Mini-ribonuclease 3 from Coprobacillaceae posed a problem of mixed chemistry. At this site, nonpolar side chains lay among histidines, charged residues and the exposed backbone of a loop, so a binder had to cover greasy surface while accommodating polar neighbours.

Target sequence: MRPELINAGVLAYLGDSVLEVMVRDYLVKESELVKPNDFQKEAIKYVSASFHARFMHDMISEGFFTETEVGIYKRGRNTKGGKNESLEHMHSTGFEAIIGTLYLQKDYERLKIIFDRYKKYVSDK

Starting minibinder, 69 residues: SKLDELAELIDEKFSKYGEERREKLKEKARELVEKYGDENAALIRDMIRDLPEEGAIDRAESILDFFLN

Here is the predicted structure of the unmutated complex.
Amino acid sequence: MRPELINAGVLAYLGDSVLEVMVRDYLVKESELVKPNDFQKEAIKYVSASFHARFMHDMISEGFFTETEVGIYKRGRNTKGGKNESLEHMHSTGFEAIIGTLYLQKDYERLKIIFDRYKKYVSDK
Amino acid sequence: SKLDELAELIDEKFSKYGEERREKLKEKARELVEKYGDENAALIRDMIRDLPEEGAIDRAESILDFFLN
Repeated sequence: MRPELINAGVLAYLGDSVLEVMVRDYLVKESELVKPNDFQKEAIKYVSASFHARFMHDMISEGFFTETEVGIYKRGRNTKGGKNESLEHMHSTGFEAIIGTLYLQKDYERLKIIFDRYKKYVSDK
Repeated sequence: SKLDELAELIDEKFSKYGEERREKLKEKARELVEKYGDENAALIRDMIRDLPEEGAIDRAESILDFFLN
């Protein structure tokens, strides 16, 4: 499996689900929430396209992502440019392409590092 | 418009800077809206609004450049 040969929109398609699982796993294991609706409401904060776009700007500025990851991000961001796509969704697709790529590569250590930083980023807002 | 709201925020948040610096930011904001549409100014406004005061105007320019390119 060679992620660089896979359409970046497909990588983002996978990454969307992987991120959702990681968010839900986190909330079930580490939150005090009880009712399913409360889990759904809290998860929305973490899967927000706005937070994905903001996270990418801030973390690229800090040098958090590798050159390879930035390249994947740019491929994902550019899958649907233009007036019918919001900047938030374009950049969220880029973030999700990174997640999908790392999942296919079974790089769970890097996924954990990224997700731990992302959890802190969302919580600090 | 969302562009107008962003321009107002720039003037308000960076009022201690000269007009030239604020107008440079607004020019980039207009370029972003021309390229991507007015609704996208809301993301930029929210990010700039939430910037800590230290170094904020340079970070605002960084945000605009990032999303323009």

All structures, gains, losses and ties described here were computed, not measured.

Initially, the binder's Leu32, Tyr36 and Asn40 gathered around target Leu87. Binder Leu43, Met47 and Asp50 met target Arg54, while the binder's fourth helix lay against target His57. Every substitution was made in the binder, on the best design so far, called the current lead.

## Mutant 1

Phenylalanine in place of Leu43, with threonine in place of Ile63, was a predicted gain for binding. The ring kept leucine's contacts with target Arg54 and Glu88 and added Ala53, while threonine hydrogen-bonded to target His57, where isoleucine had only packed. Either could have outweighed the contacts lost elsewhere, including binder Ser62's bond to that histidine. Both were carried forward.

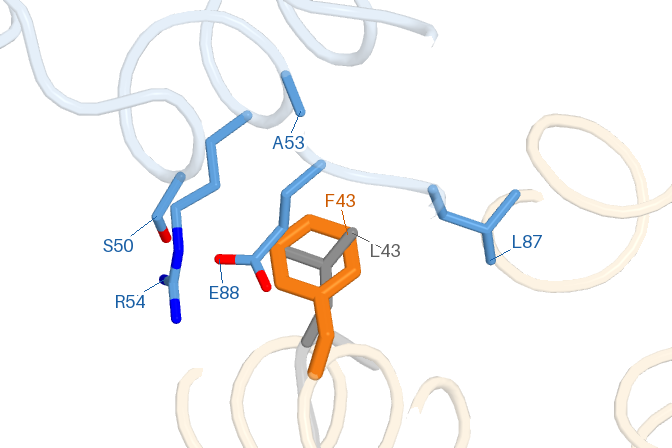
Phenylalanine (orange) in place of Leu43 (gray), with target residues including Ala53, Arg54 and Glu88 in blue. Throughout, dashed lines are the polar contacts of just the one model drawn; only those that persist from model to model count as bonds in the text.

## Mutant 2

With glutamate in place of Tyr36, tyrosine in place of Phe67 and glutamine in place of Asn69, the predicted hold was far looser than the current lead's. Tyr36 had covered target Leu87 and Met90, Phe67 had met target His57 and His91, and Asn69 had grazed target Arg77. No reliable complex emerged, but added polarity may have spoiled the packing.

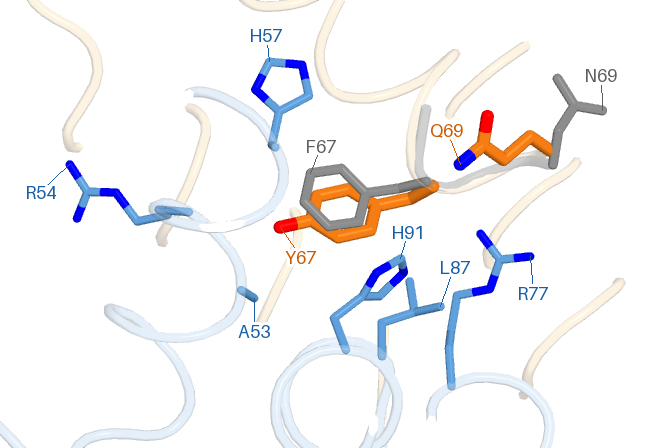
Tyrosine in place of Phe67 and glutamine in place of Asn69, with target His57, Arg77 and His91.

## Mutant 3

Methionine in place of Tyr36 and tyrosine in place of Met47 left a much weaker predicted binder. Its placement was uncertain. Possibly target Leu87 and Met90 missed their aromatic cover, or a rigid ring fitted poorly where flexible methionine had lain against target Arg54 and His57.

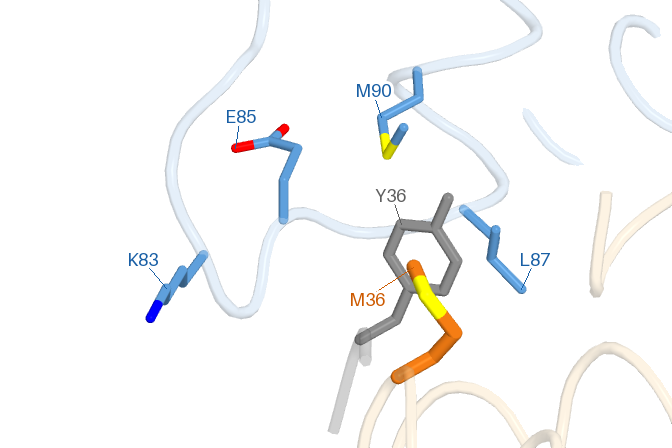
Methionine in place of Tyr36, near target Leu87 and Met90.

## Mutant 4

Methionine in place of Leu25, leucine in place of Phe43 and glutamate in place of Phe66 were expected to weaken the complex greatly. Leu25 had made no lasting target contact, so suspicion fell on the lost rings, one beside target Arg54, the other against target His57, Ile60 and His91. No dependable structure was available to check this.

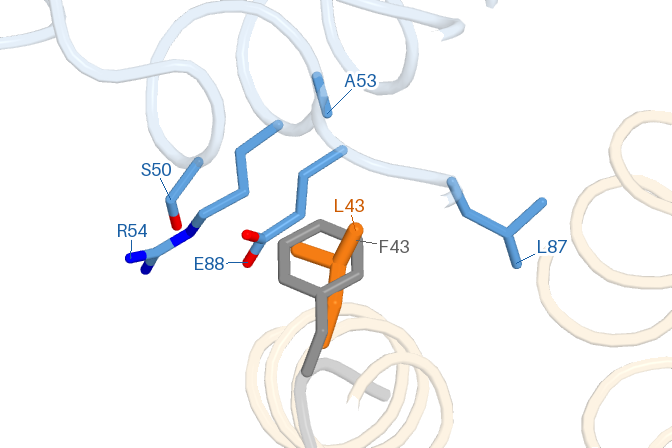
Leucine in place of Phe43, near target Ala53, Arg54 and Glu88.

## Mutant 5

As a variant of the current lead, the design with tryptophan in place of Tyr36 and arginine in place of Gly37 was predicted to bind far more weakly. Its geometry was unresolved. Tryptophan may have been too bulky against target Leu87 and Met90, or arginine may have repelled target Lys83, which glycine had just brushed.

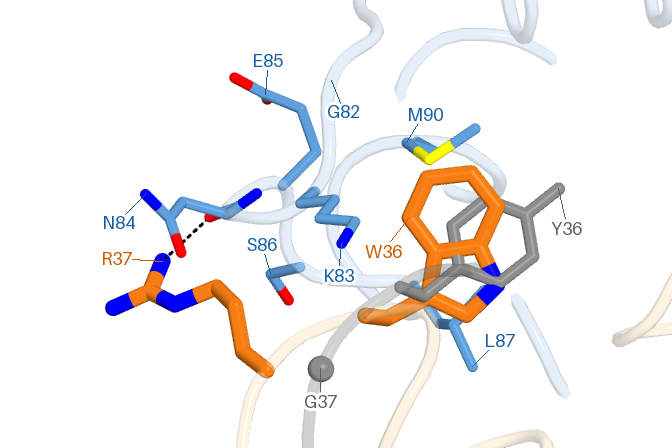
Tryptophan in place of Tyr36 and arginine in place of Gly37, with target Lys83, Leu87 and Met90.

## Mutant 6

Aspartate in place of Asn40, with asparagine in place of Phe66, was a large computed loss for binding. Asn40 had hydrogen-bonded to the backbone of target Leu87, and Phe66 had rested on target His57, Ile60 and His91. The mutant could not be placed reliably, but losing an amide donor or a broad ring offered plausible explanations.

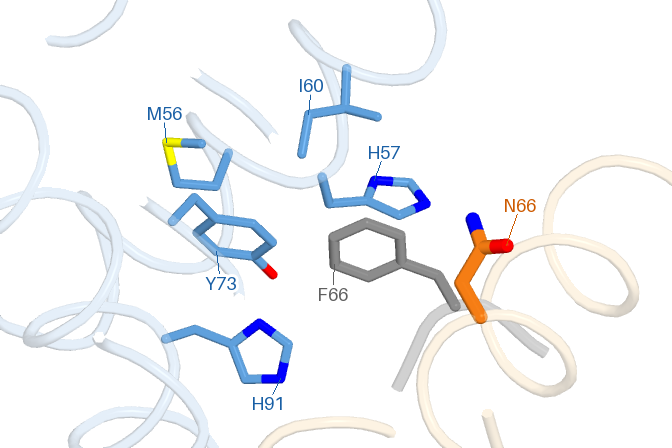
Asparagine in place of Phe66, overlaid on the lead's pose near target His57, Ile60 and His91.

## Mutant 7

Judged against the current lead, alanine in place of Leu25 and histidine in place of Phe66 gave a firmer predicted hold. Histidine stayed against target His57 and exchanged target Ile60 and His91 for packing and a hydrogen bond with Tyr73, suggesting that a polar ring suited this spot. Binder Thr63 also gained packing on target His57, and binder Asn69's backbone bonded to target Arg77. Position 25 stayed outside the interface, though an indirect contribution remained possible. Both substitutions entered the lead.

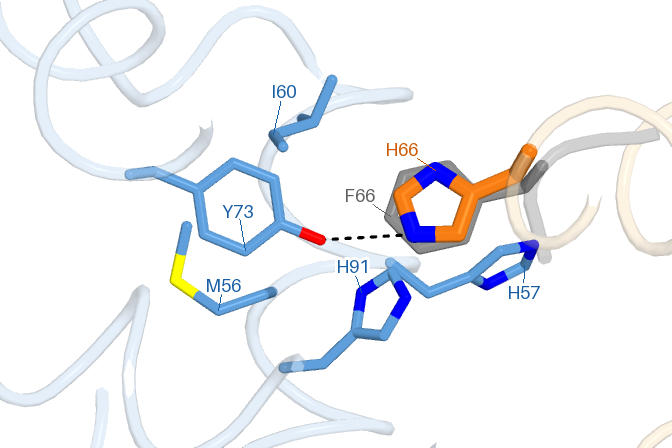
Histidine in place of Phe66, with target His57, Ile60, Tyr73 and His91.

## Mutant 8

Leucine in place of Phe14, asparagine in place of Ser62 and histidine in place of Asn69 left a binder predicted to be about equally good. Positions 14 and 62 had no persistent target contact. Position 69 lost its backbone bond to target Arg77, and binder Phe43 and Phe67 slipped off target Ala53 and Leu87, respectively, at no evident net cost. The lead was unchanged.

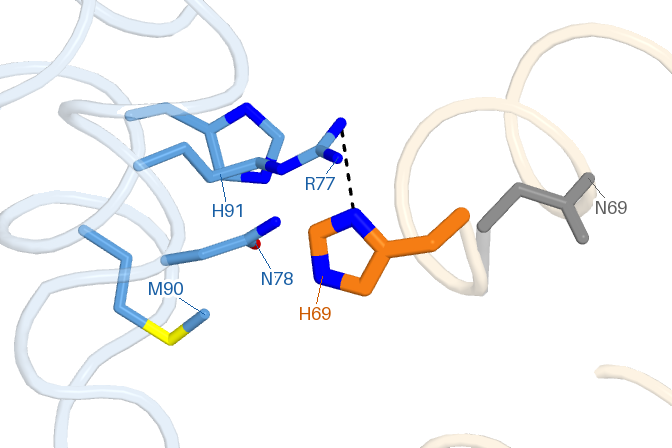
Histidine in place of Asn69, near target Arg77 and Asn78.

## Mutant 9

Asparagine in place of Tyr36 and leucine in place of Met47 were expected to weaken the complex severely. Asparagine still touched target Leu87 and bonded to the backbone of target Glu85, but lacked tyrosine's packing on Met90. The backbone bond with target Asn84 passed from binder position 36 to Lys35. Leucine kept target Arg54 but lost His57. The new hydrogen bonds apparently could not repay the lost packing.

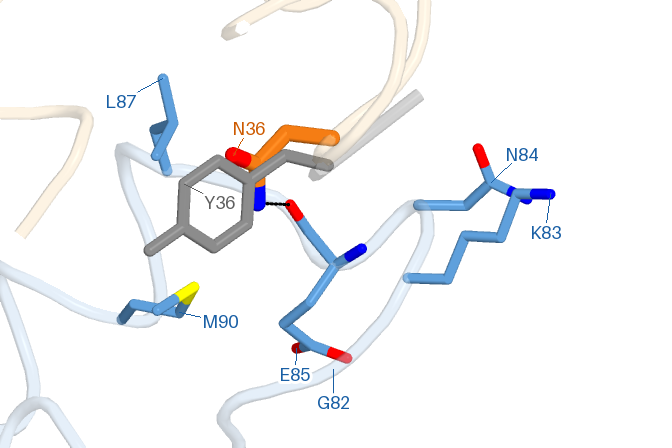
Asparagine in place of Tyr36, with target Asn84, Glu85, Leu87 and Met90.

## Mutant 10

The variant with glutamate in place of Tyr36, phenylalanine in place of Met47 and glutamine in place of Asn69 was a far weaker predicted binder than the lead. No trustworthy arrangement was found. Charge beside target Leu87 and Met90, or a stiff ring against target Arg54 and His57, could have been responsible.

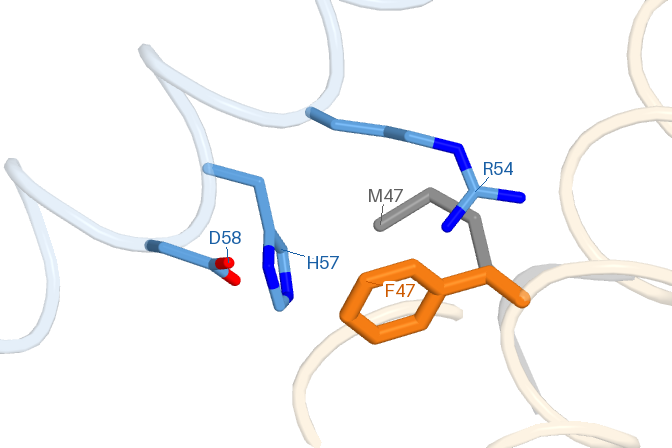
Phenylalanine in place of Met47, overlaid on the lead's pose near target Arg54, His57 and Asp58.

## Mutant 11

Leucine in place of Phe43, with aspartate in place of His66, amounted to a heavy predicted loss. This removed one ring from target Ala53, Arg54 and Glu88 and another from target His57 and Tyr73. Smaller side chains probably covered these surfaces less well, although the new contacts could not be established.

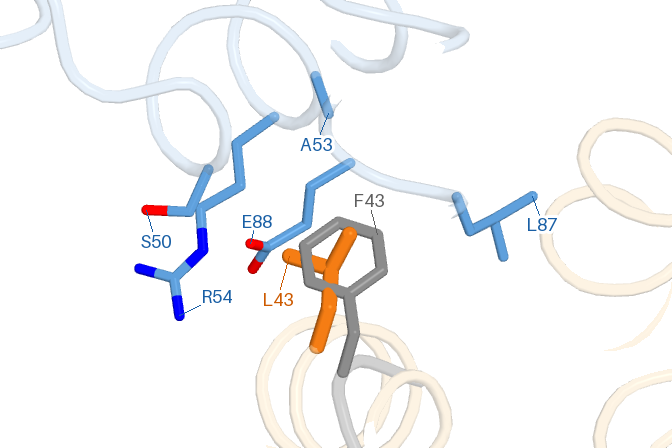
Leucine in place of Phe43, beside target Ala53, Arg54 and Glu88.

## Mutant 12

Compared with the current lead, leucine in place of Tyr36 and phenylalanine in place of Met47 gave a much looser modelled hold. No clear binding mode remained. Hydrophobicity alone seemed insufficient to reproduce tyrosine's fit on target Leu87 and Met90, or methionine's on target Arg54 and His57.

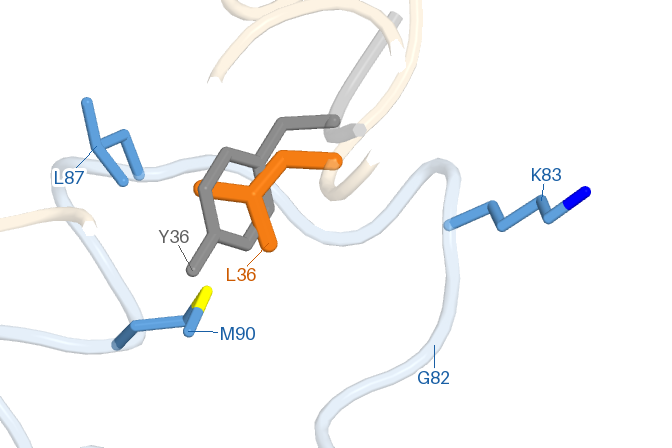
Leucine in place of Tyr36, near target Leu87 and Met90.

## Mutant 13

Glutamate in place of Leu32, asparagine in place of Glu34 and valine in place of Asn40 left the binder far weaker in prediction. Leu32 had leaned on target Leu87, Glu34 had skimmed target Lys83, and Asn40 had bonded to the target backbone at Glu85 and Leu87. The new structure was uncertain, but valine's side chain could not form those bonds, and glutamate was probably a poor partner for leucine.

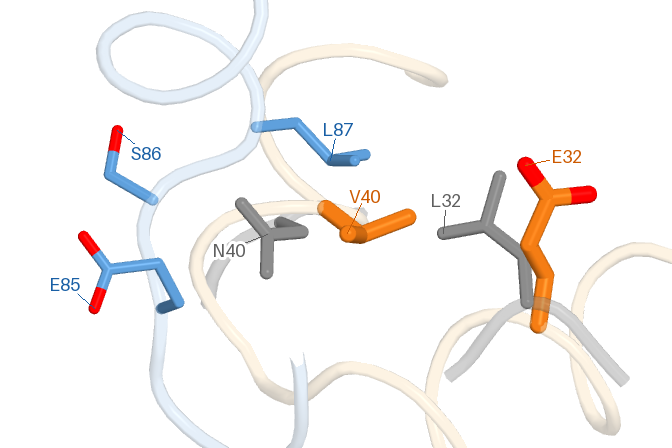
Valine in place of Asn40 and glutamate in place of Leu32, overlaid on the lead's pose near target Glu85, Ser86 and Leu87.

## Mutant 14

Leucine in place of Phe43 and tyrosine in place of Ile44 were expected to destabilize the complex sharply. Leucine may have covered target Arg54 and Glu88 less fully, while tyrosine may have crowded target Leu87, against which isoleucine had sat. Without a credible pose, both ideas remained conjecture.

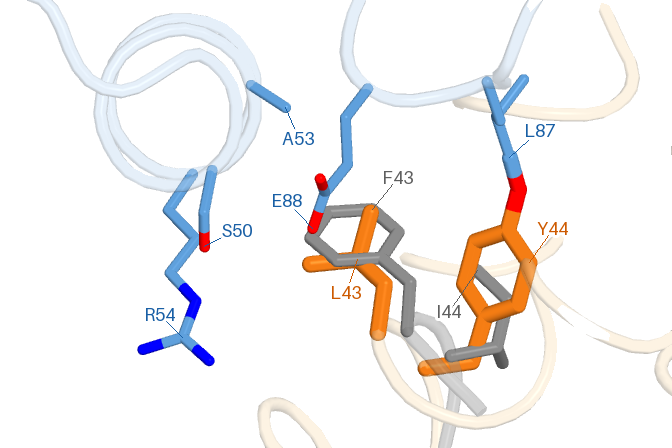
Leucine in place of Phe43 and tyrosine in place of Ile44, with target Arg54, Leu87 and Glu88.

## Mutant 15

The variant with leucine in place of Ala7, leucine in place of Phe14 and asparagine in place of Ser62 was a stronger predicted binder than the lead. The contacts did not explain this: none of these positions steadily touched the target, and binder Phe43 lost target Ala53. Mutant 8 had shared the last two substitutions, hinting at a role for Leu7, but had also altered position 69. All three were carried forward.

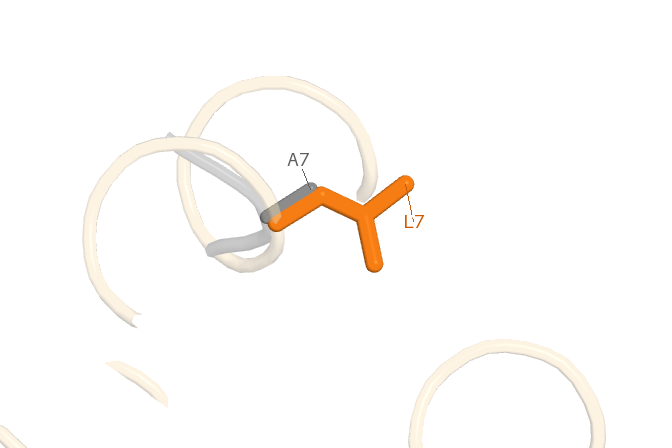
Leucine in place of Ala7, with no target residue close enough to draw.

## Mutant 16

Aspartate in place of Asn40, with phenylalanine in place of Met47, was a large predicted loss for binding. Aspartate kept the packing and backbone bond to target Leu87 but lost the bond to target Glu85, plausibly because a carboxylate had no hydrogen to donate. Phenylalanine met target Arg54 and His57 as methionine had, so its share was unclear.

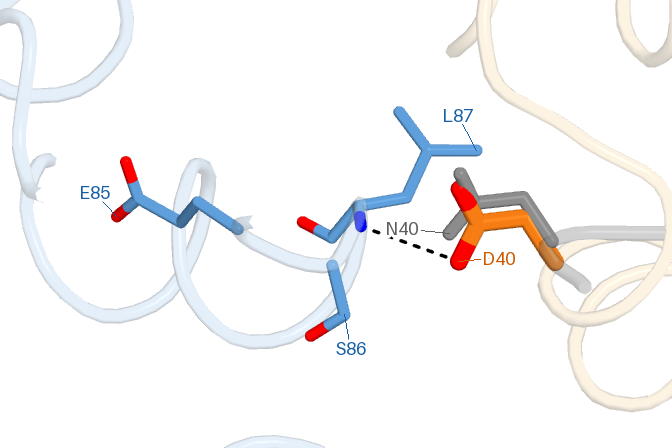
Aspartate in place of Asn40, beside target Glu85, Ser86 and Leu87.

## Mutant 17

Judged against the current lead, leucine in place of Ile44 and valine in place of Thr63 loosened the predicted hold. Leucine preserved the contact with target Leu87. Valine, similar to threonine in size but lacking its hydroxyl, lost the hydrogen bond to target His57 and scarcely reached it. Binder Phe67 also left that histidine, and new bonds from binder Asn62 to target His57 and Ser61 apparently did not compensate.

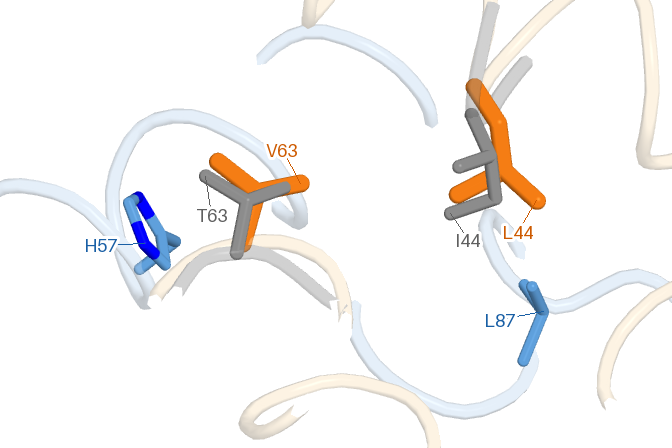
Valine in place of Thr63 and leucine in place of Ile44, with target His57 and Leu87.

## The final design

Mutant 15 was the best overall, combining its substitutions with those of mutants 1 and 7. It had a confidently modelled interface and was predicted to bind far better than the starting design.

Final sequence: SKLDELLELIDEKLSKYGEERREKAKEKARELVEKYGDENAAFIRDMIRDLPEEGAIDRAENTLDHFLN

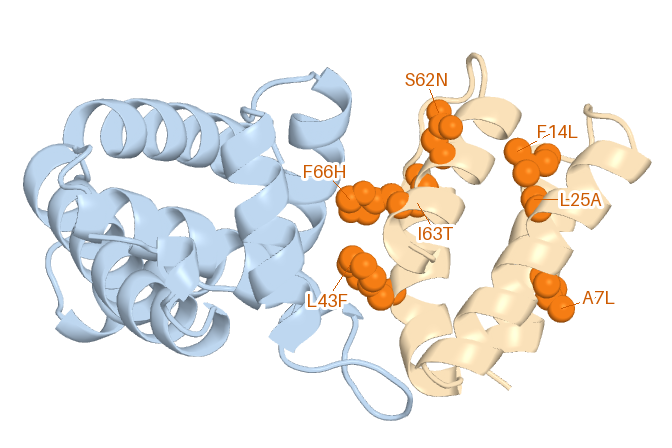
The final complex, with the target pale blue, the binder pale orange and side chains that differed from the start as orange spheres.

The predictions favored a binder that surrounded target Leu87 with Leu32, Tyr36 and Ile44, and offered the amide of Asn40 to the adjacent target backbone. At target Arg54, they favored aromatic Phe43, flexible Met47 and a salt bridge from Asp50, although that bridge was never varied. Around target His57, they favored packing combined with neutral polar groups: the binder's Thr63 hydroxyl, its Phe67 ring, and His66, which also bonded to target Tyr73.

They disfavored designs that replaced binder Tyr36, Asn40 or Met47, removed the ring at position 43 or 66, or took the hydroxyl from position 63. Because every mutant carried several substitutions, these preferences were inferred from combinations. Together they pointed to closely fitted packing, with hydrogen-bonding groups placed where the target offered a partner.